A phenylalanine near the very start of the target chain is the landmark of this binding site: a greasy aromatic ring on a helix, in easy reach of a binder. Around it lies a surface of mixed character, with leucines, isoleucine and methionines forming a hydrophobic strip and several acidic side chains along its edges. The target is a DUF1878 domain-containing protein from Eubacteriales, and the binder is a small protein of three helices.

Target sequence: MSFKELTKYRMQLLKVLSEKEFSLDFHIFAMEAVQDAQYISEEDAENVAKLIVDCANAGDGEDEIIEKARFKVDYEKYVFGVKKALYGLGVEDGRVENLMSLYKEDLMNAFNHGWSAECVAENMNDDY

Starting binder: MSKERQLLQAFLRALLKILEDQVSDETLDAYKKADPEERETIHATFRERLHAIIAAFKEKRESL

Predicted structure:
Amino acid sequence: MSFKELTKYRMQLLKVLSEKEFSLDFHIFAMEAVQDAQYISEEDAENVAKLIVDCANAGDGEDEIIEKARFKVDYEKYVFGVKKALYGLGVEDGRVENLMSLYKEDLMNAFNHGWSAECVAENMNDDY
Amino acid sequence: MSKERQLLQAFLRALLKILEDQVSDETLDAYKKADPEERETIHATFRERLHAIIAAFKEKRESL
Repeated sequence: MSFKELTKYRMQLLKVLSEKEFSLDFHIFAMEAVQDAQYISEEDAENVAKLIVDCANAGDGEDEIIEKARFKVDYEKYVFGVKKALYGLGVEDGRVENLMSLYKEDLMNAFNHGWSAECVAENMNDDY
Repeated sequence: MSKERQLLQAFLRALLKILEDQVSDETLDAYKKADPEERETIHATFRERLHAIIAAFKEKRESL
């Protein structure tokens, strides 16, 4: 993904925010959600911006968009946390990617059940 | 125009300037020539600018 493409949806988000009648608090929330994802990766920031743009264009209200975006950011942070925990256990890059792929469906279940990222990483590393 | 609406428009203008700088010809050229460490520094600079703008406008929002 080119550097210019990494800002496509953030630019669209600003356009949507300028055209729609969202509250100031919603504008701050939307940019905080993008910022939180940006600390994970620029691609994750674009994905959060895209979600908000798509929801706004679909006519979703502020509360519904906030819930969907918050869930997406929290899950992105969780997945990143699991990767970091695997690196902390000394797992090599290639094996980290393999484990994350094998556990993809289980990660959402673990997230919804409140398992810590560290606990999940230990189980992943022990199982394979 | 209300104080809240004026603050909102100032917020959007500040955010737009950050993103326009990020995709400017100067930034794109610097990024193209940069090694991975320099590219991360460029990303970090724009992340910190965004953080500062959000923090500033949250403070101004609380004073309304």

The landmark is Phe3. In the starting model, the binder's Tyr31, Thr27, Leu28, Gln22 and His43 all gathered around it. The binder's helix 1 ran along the target's Leu14, Leu24 and Met31, while Arg47, Lys58 and Arg61 on helix 3 paired with the target's Glu42, Glu32 and Asp25. Every structure and every binding outcome here is a reasonable guess from a prediction model, not a laboratory measurement.

Each variant below was compared with the parent, meaning the best design up to that point.

## His43 to Arg with Leu50 to Met

Both mutations sat on the binder's helix 3. His43 touched the target's Phe3 and Glu42, and Leu50 rested against its Gln35. The pair was worth a look, because it was predicted to improve binding to the target. Arg43 kept both of the histidine's contacts, while Met50 only grazed the target's Met31 and Gln35. Elsewhere, the binder's Phe11 let go of His27 and Ile28, and Arg47 lost its salt bridge to Glu42. Arginine's longer, more flexible chain may have suited the spot better than a ring, but the two mutations were never separated. Both were carried forward into the new parent.

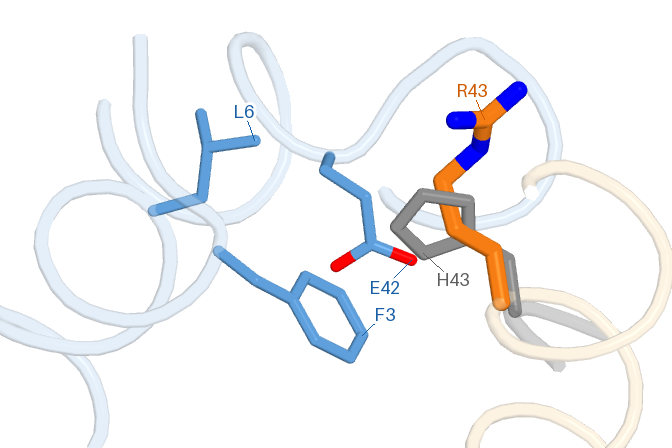
His43 to Arg on the binder, with the target's Phe3, Leu6 and Glu42; the old side chain is gray, the new one orange and the target's residues blue. In every panel, a dashed line is a polar contact in that particular model; a bond that most other predictions lack is treated as absent in the text.

## Leu16 to Asn with Tyr31 to Ala

Leu16, on helix 1, lay against the target's Leu14. Tyr31, on helix 2, covered Phe3. On the matter of these two mutations together, predicted binding suffered. Asn16 made only marginal contact with Leu14, and Ala31 still reached Phe3, though with far less side chain to offer. The binder's Gln22 also left Phe3, and Glu48 lost a hydrogen bond to the target's Tyr39, although Arg47 regained its salt bridge to Glu42. The likely cost was lost hydrophobic surface, but the model can't say at which position. The parent stayed as it was.

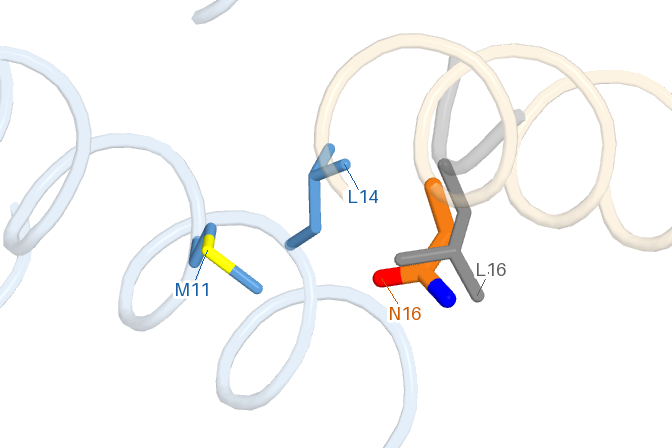
Leu16 to Asn on the binder, beside the target's Met11 and Leu14.

## Leu15 to Phe

Leu15, in the middle of helix 1, sat between the target's Leu14 and Met31. With phenylalanine in its place, predicted target binding diminished. The new ring touched the same two residues, and the binder's Ile54 even picked up a contact with Glu32, so the contact list doesn't explain the drop. A plausible guess is that the larger ring was harder to fit into a space that leucine already filled. The parent kept Leu15.

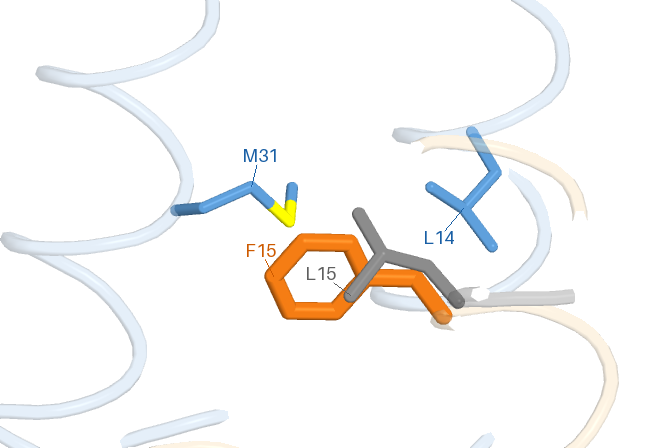
Leu15 to Phe on the binder, with the target's Leu14 and Met31.

## Tyr31 to Phe with Phe57 to Gln

Here Tyr31 lost only its hydroxyl, keeping the ring that lay on the target's Phe3. Phe57, on helix 3, swapped an aromatic side chain resting on Ile28 for a polar one. This pair was worth a look, because it was predicted to impair binding to the target badly. The model could not settle on a reliable position for either new side chain, so there are no new contacts to read. Placing polar glutamine by greasy Ile28 may have hurt, but the missing hydroxyl can't be ruled out. Neither mutation was kept.

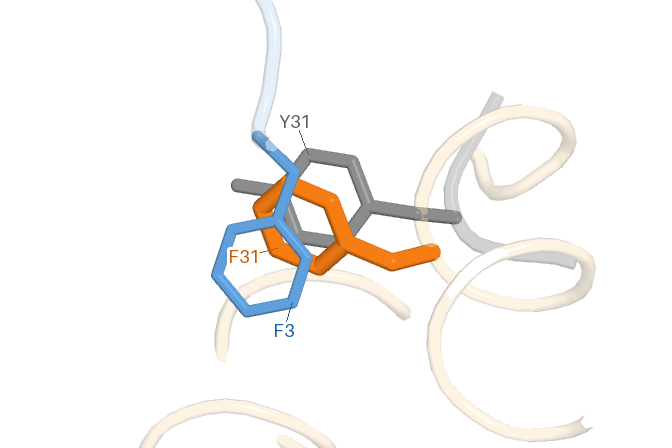
Tyr31 to Phe on the binder, laid onto the earlier design's pose, with the target's Phe3.

## Phe11 to Met

In the parent, Phe11 on helix 1 pressed against the target's Met31. Methionine is also hydrophobic, but slimmer and without a ring. On the matter of Phe11 to Met, predicted binding suffered. Met11 made only fleeting contact with Met31. The simplest inference is that the aromatic ring filled space here that a thin, flexible chain did not. Phe11 stayed in the parent.

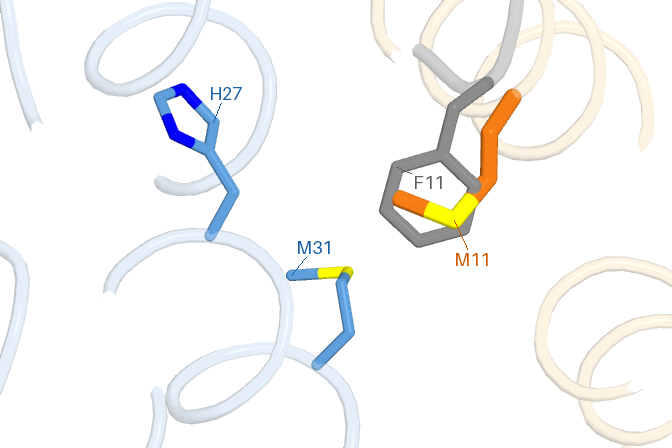
Phe11 to Met on the binder, near the target's His27 and Met31.

## Leu19 to Ile with Tyr31 to Leu

Leu19, near the end of helix 1, touched the target's Thr7, Arg10, Met11 and Leu14. Tyr31 again covered Phe3. With both mutations in place, predicted target binding was greatly diminished. Ile19 held on to Thr7, Arg10 and Met11 but lost Leu14, while Leu31 still touched Phe3. Nearby, the binder's Ile42 came away from Phe3 and Arg43 from Glu42. Replacing an aromatic ring and reshaping a snug leucine may both have loosened the fit, and the shares can't be divided. The parent was unchanged.

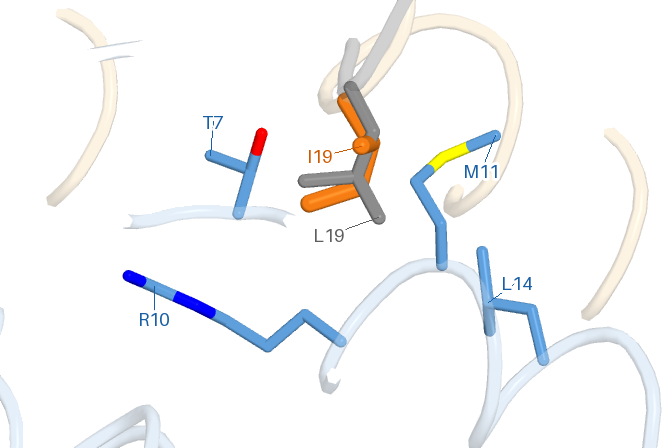
Leu19 to Ile on the binder, with the target's Thr7, Arg10, Met11 and Leu14.

## Leu28 to Ile with Arg47 to Trp

Leu28, on helix 2, touched the target's Phe3 and Lys4. Arg47, on helix 3, lay against Gln38 and Tyr39, and its backbone formed a hydrogen bond with Gln35. The pair was worth a look, because it was predicted to impair binding to the target by a wide margin. Ile28 kept Phe3 but lost Lys4. Trp47 touched Gln38 and Glu42, without the bond to Gln35, and the binder's Glu48 lost its hydrogen bond to Tyr39. Tryptophan has bulk but no positive charge to offer acidic Glu42, a likely part of the problem. The parent kept both original residues.

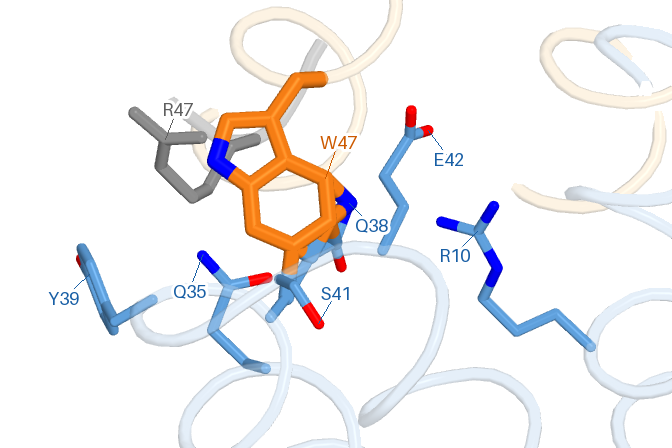
Arg47 to Trp on the binder, among target residues including Gln35, Gln38, Tyr39 and Glu42.

## Phe46 to Val with Arg47 to Ala

Phe46 had no steady contact with the target in the parent, whereas its neighbor Arg47 touched Gln38 and Tyr39 and bonded to Gln35 through its backbone. On the matter of this pair, predicted binding suffered heavily. Val46 found no steady partner either, and Ala47 kept only Gln38. The binder's Gln9 gained a hydrogen bond to the backbone of the target's Ser18, but Phe11 lost Met31 and Leu19 lost Leu14. Trimming away the long, charged arginine is the likelier cause, though the smaller residue at 46 may have contributed. Nothing was carried forward.

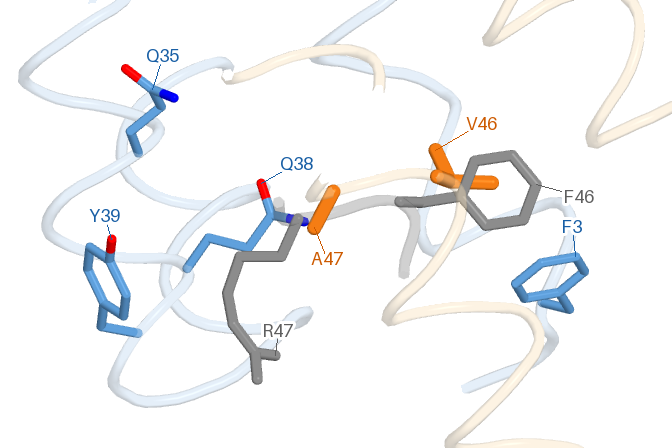
Arg47 to Ala and Phe46 to Val on the binder, with the target's Phe3, Gln35, Gln38 and Tyr39.

## Ile42 to Pro with Arg47 to Val

Ile42, on helix 3, rested on the target's Phe3, and Arg47 held the contacts already described. With proline and valine in their places, predicted target binding was greatly diminished. The model gave no trustworthy placement for either new side chain. Proline tends to disrupt a helix, which could have disturbed everything around it, but valine also removed the positive charge at 47. The two effects remain tangled, and the parent stood.

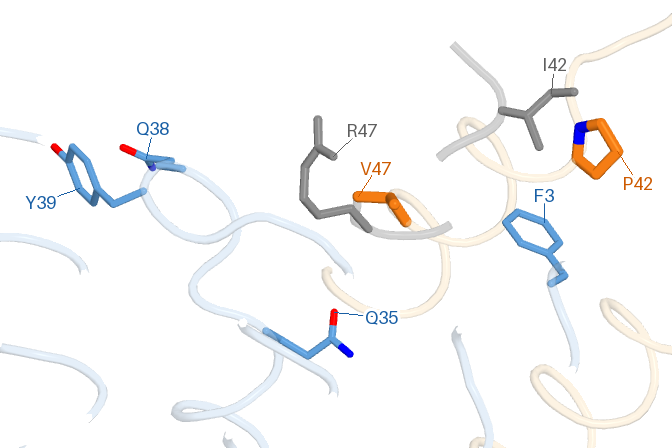
Arg47 to Val and Ile42 to Pro on the binder, with the target's Phe3, Gln35, Gln38 and Tyr39.

## Arg43 to Tyr

This variant returned to position 43, where the parent's arginine touched the target's Phe3 and Glu42. The mutation was worth a look, because it was predicted to impair binding to the target. Tyr43 touched the same two residues, but the neighboring Ile42 lost its contact with Phe3, and the binder's Glu48 lost its hydrogen bond to Tyr39. Perhaps the bulky ring crowded its neighbors. Arg43 remained in the parent.

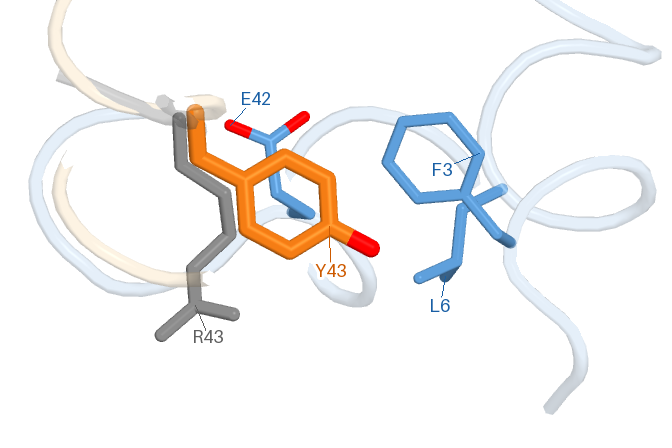
Arg43 to Tyr on the binder, with the target's Phe3, Leu6 and Glu42.

## Arg47 to Ser

This time position 47 changed alone, from a long, charged side chain to a short, neutral one. The parent's arginine lay against the target's Gln38 and Tyr39, with its backbone bonded to Gln35. On the matter of Arg47 to Ser, predicted binding suffered severely. Ser47 skimmed Gln35 and Gln38 and lost Tyr39 altogether, and the binder's Glu48 lost its bond to Tyr39 too. Serine probably lacked both the reach and the charge that arginine supplied. The parent kept Arg47.

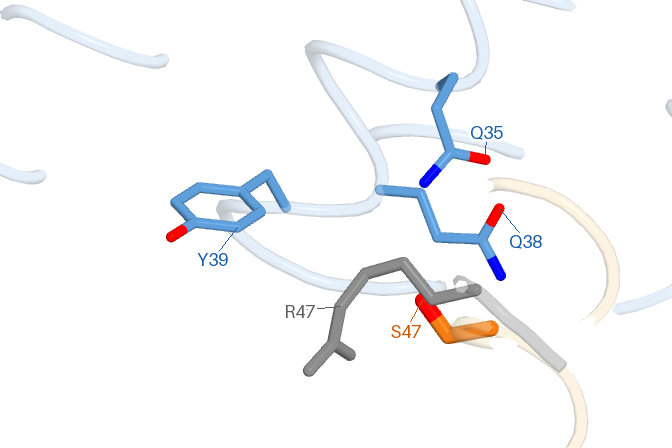
Arg47 to Ser on the binder, with the target's Gln35, Gln38 and Tyr39.

## Arg61 to Asn

Arg61, near the end of helix 3, formed a salt bridge with the target's Asp25 and lay over Leu24 and Ile28. With asparagine there instead, predicted target binding was greatly diminished. Asn61 had only slight contact with Leu24 and Ile28, and the salt bridge was gone. Asparagine is polar but shorter and uncharged, so losing the partner for Asp25 is the natural inference. Arg61 stayed.

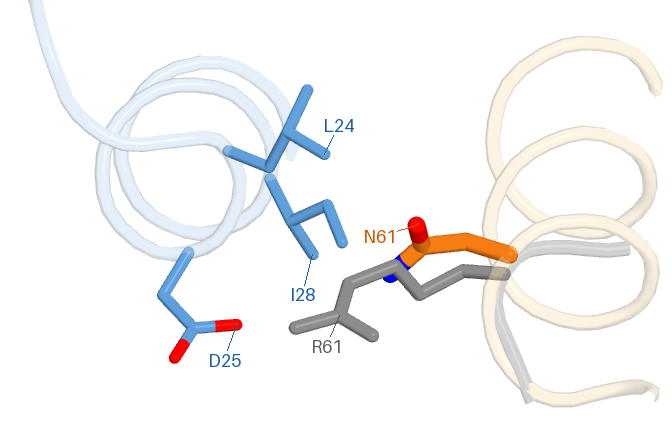
Arg61 to Asn on the binder, with the target's Leu24, Asp25 and Ile28.

## Leu8 to Arg

Leu8, on helix 1, touched the target's Leu24 and His27, close to the loop that carries Glu21, Phe22 and Ser23. The mutation was worth a look, because it was predicted to improve binding to the target. Arg8 formed a salt bridge with Glu21 and a hydrogen bond to the backbone of Phe22, while touching Ser23, Leu24 and His27. The binder's Glu4 gained a hydrogen bond to the backbone of Leu24, Leu7 settled on Leu24, and Phe11 regained His27. Against that, Val23 lost Lys4 and Phe57 lost Ile28. A positive charge facing acidic Glu21 is the likely benefit. Arg8 joined Arg43 and Met50 in the new parent.

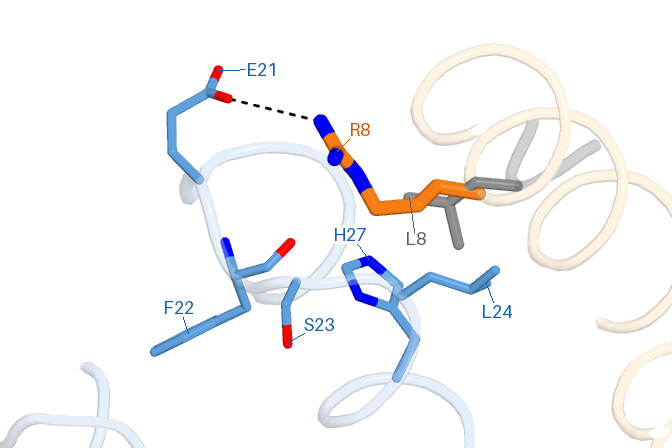
Leu8 to Arg on the binder, with the target's Glu21, Phe22, Ser23, Leu24 and His27.

## Arg8 to Glu with Ile42 to Gln

Arg8 now held the salt bridge to Glu21, and Ile42 rested on Phe3. This variant reversed the charge at one position and put a polar side chain at the other. On the matter of the pair, predicted binding suffered badly. Neither new side chain had a dependable position in the model. Glutamate would face the target's Glu21 with like charge, a plausible source of trouble, but glutamine beside Phe3 may have done harm as well. The parent kept Arg8 and Ile42.

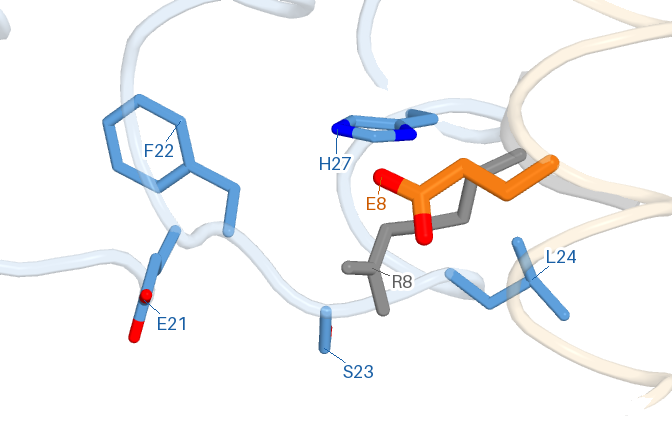
Arg8 to Glu on the binder, with the target's Glu21, Phe22, Ser23, Leu24 and His27.

## Arg43 to Leu with Phe46 to Tyr

Arg43 touched the target's Phe3 and Glu42, and in this parent Phe46 also reached Phe3. With both changed, predicted target binding was preserved, more or less. Leu43 touched the same two residues as arginine had, while Tyr46 had no lasting contact. The binder's Leu16 lost Met11, and Gln22 lost its hydrogen bond to Thr7. Either both changes were tolerated or their effects cancelled; the model can't tell. Without a clear gain, the parent stayed.

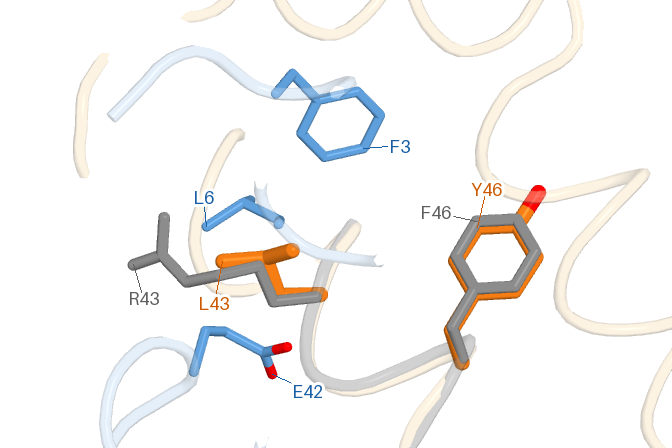
Arg43 to Leu and Phe46 to Tyr on the binder, with the target's Phe3, Leu6 and Glu42.

## Leu7 to Trp

Leu7, near the start of helix 1, rested on the target's Leu24. Tryptophan is much larger, though still largely hydrophobic. The mutation was worth a look, because it was predicted to impair binding to the target. Trp7 still touched Leu24, so the contacts alone don't account for the loss. The extra bulk may simply have been hard to accommodate. Leu7 remained in the parent.

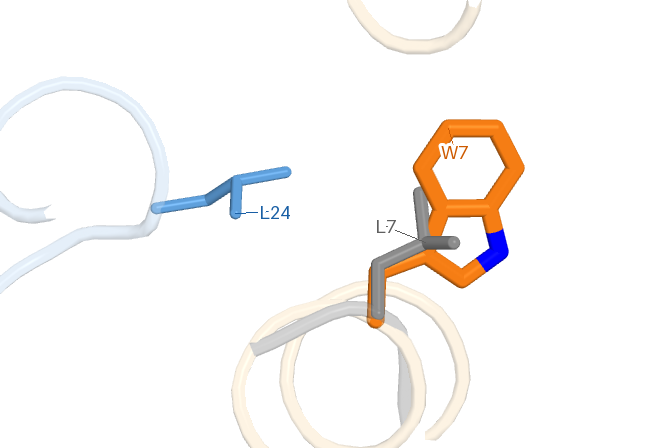
Leu7 to Trp on the binder, with the target's Leu24.

## Leu16 to Asp

Leu16 touched the target's Met11 and Leu14. Aspartate brought a negative charge to this hydrophobic neighborhood. On the matter of Leu16 to Asp, predicted binding was essentially unaffected. Asp16 lost Met11 and scarcely met Leu14; the binder's Leu19 also lost Thr7, while Met50 gained Met31. Leu16 probably contributed little to begin with. The parent kept its leucine.

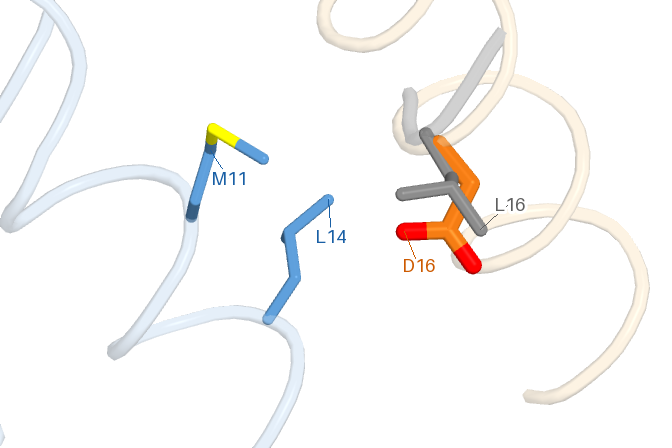
Leu16 to Asp on the binder, with the target's Met11 and Leu14.

## Leu19 to Tyr with Ile54 to Tyr

Leu19 touched the target's Thr7, Arg10, Met11 and Leu14, and Ile54, on helix 3, touched Met31, Glu32 and Gln35. With tyrosine at both positions, predicted target binding was greatly diminished. The model had no firm placement for either ring. Two larger side chains may have been too much for closely filled spaces, though either one could have been responsible. The parent was unchanged.

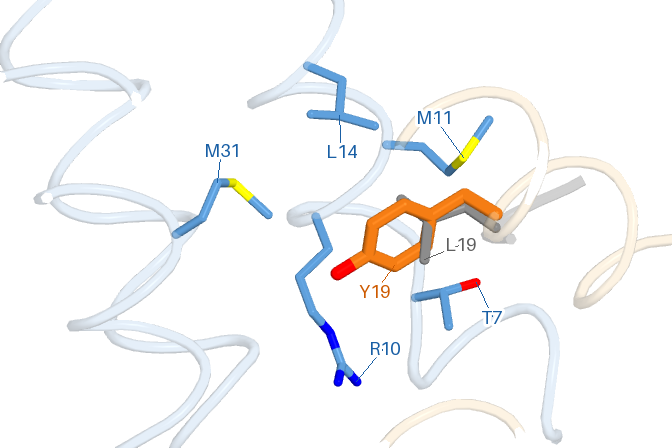
Leu19 to Tyr on the binder, with target residues including Thr7, Arg10, Met11 and Leu14.

## Leu16 to Phe

Position 16 now received a larger hydrophobic side chain in place of the leucine on Met11 and Leu14. The mutation was worth a look, because it was predicted to leave binding to the target about where it was. Phe16 kept Leu14 but lost Met11. The binder's Val23 gained Lys4, and Leu19 lost Thr7. Extra size apparently bought nothing here. Leu16 stayed.

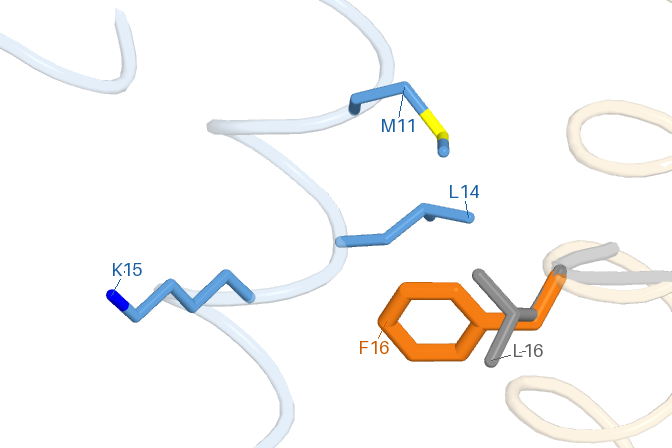
Leu16 to Phe on the binder, with target residues including Met11 and Leu14.

## The best design

The best design was the Leu8 to Arg variant, which also carried His43 to Arg and Leu50 to Met. Its binding was predicted to be far better than the starting design's.

Final binder: MSKERQLRQAFLRALLKILEDQVSDETLDAYKKADPEERETIRATFRERMHAIIAAFKEKRESL

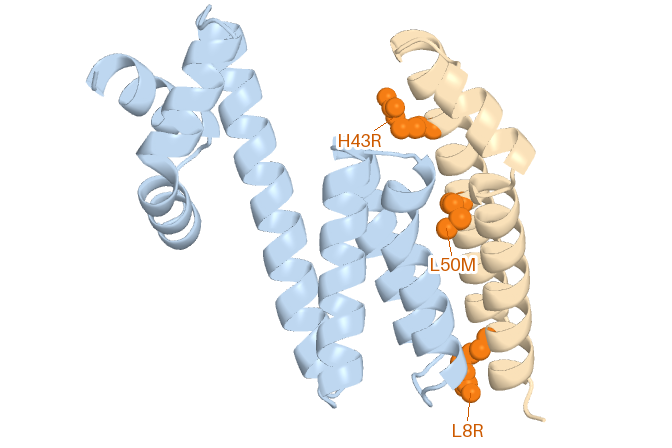
The whole final complex, with the target in pale blue, the binder in pale orange and the side chains that differ from the start as orange spheres.

## What this target wants from a binder

The predictions favor positive charge where the target is acidic. Arginine at binder position 8 suits Glu21, and arginine at 61 suits Asp25. At 47, every replacement for arginine was predicted to be far worse, including serine on its own; in the final model, Arg47 pairs with Glu42. Lys58 pairs with Glu32 but was never tested. Short, neutral side chains at 47 and 61 are best avoided, and probably an acid at 8, though that one was tried only alongside another mutation.

Around Phe3, the predictions favor keeping Tyr31 and Ile42. Every change to them did worse, but always in company, so that advice is provisional. Position 43 accepts arginine and perhaps leucine, while tyrosine looks unfavorable.

Along the hydrophobic strip, fit seems to matter more than size. Leucine is favored at 7 and 15, and phenylalanine at 11. Leu19 and Ile54 are probably worth keeping too, though their changes came in pairs. Position 16 is the forgiving one: neither aspartate nor phenylalanine moved the prediction much, which makes it a reasonable place to change for other reasons.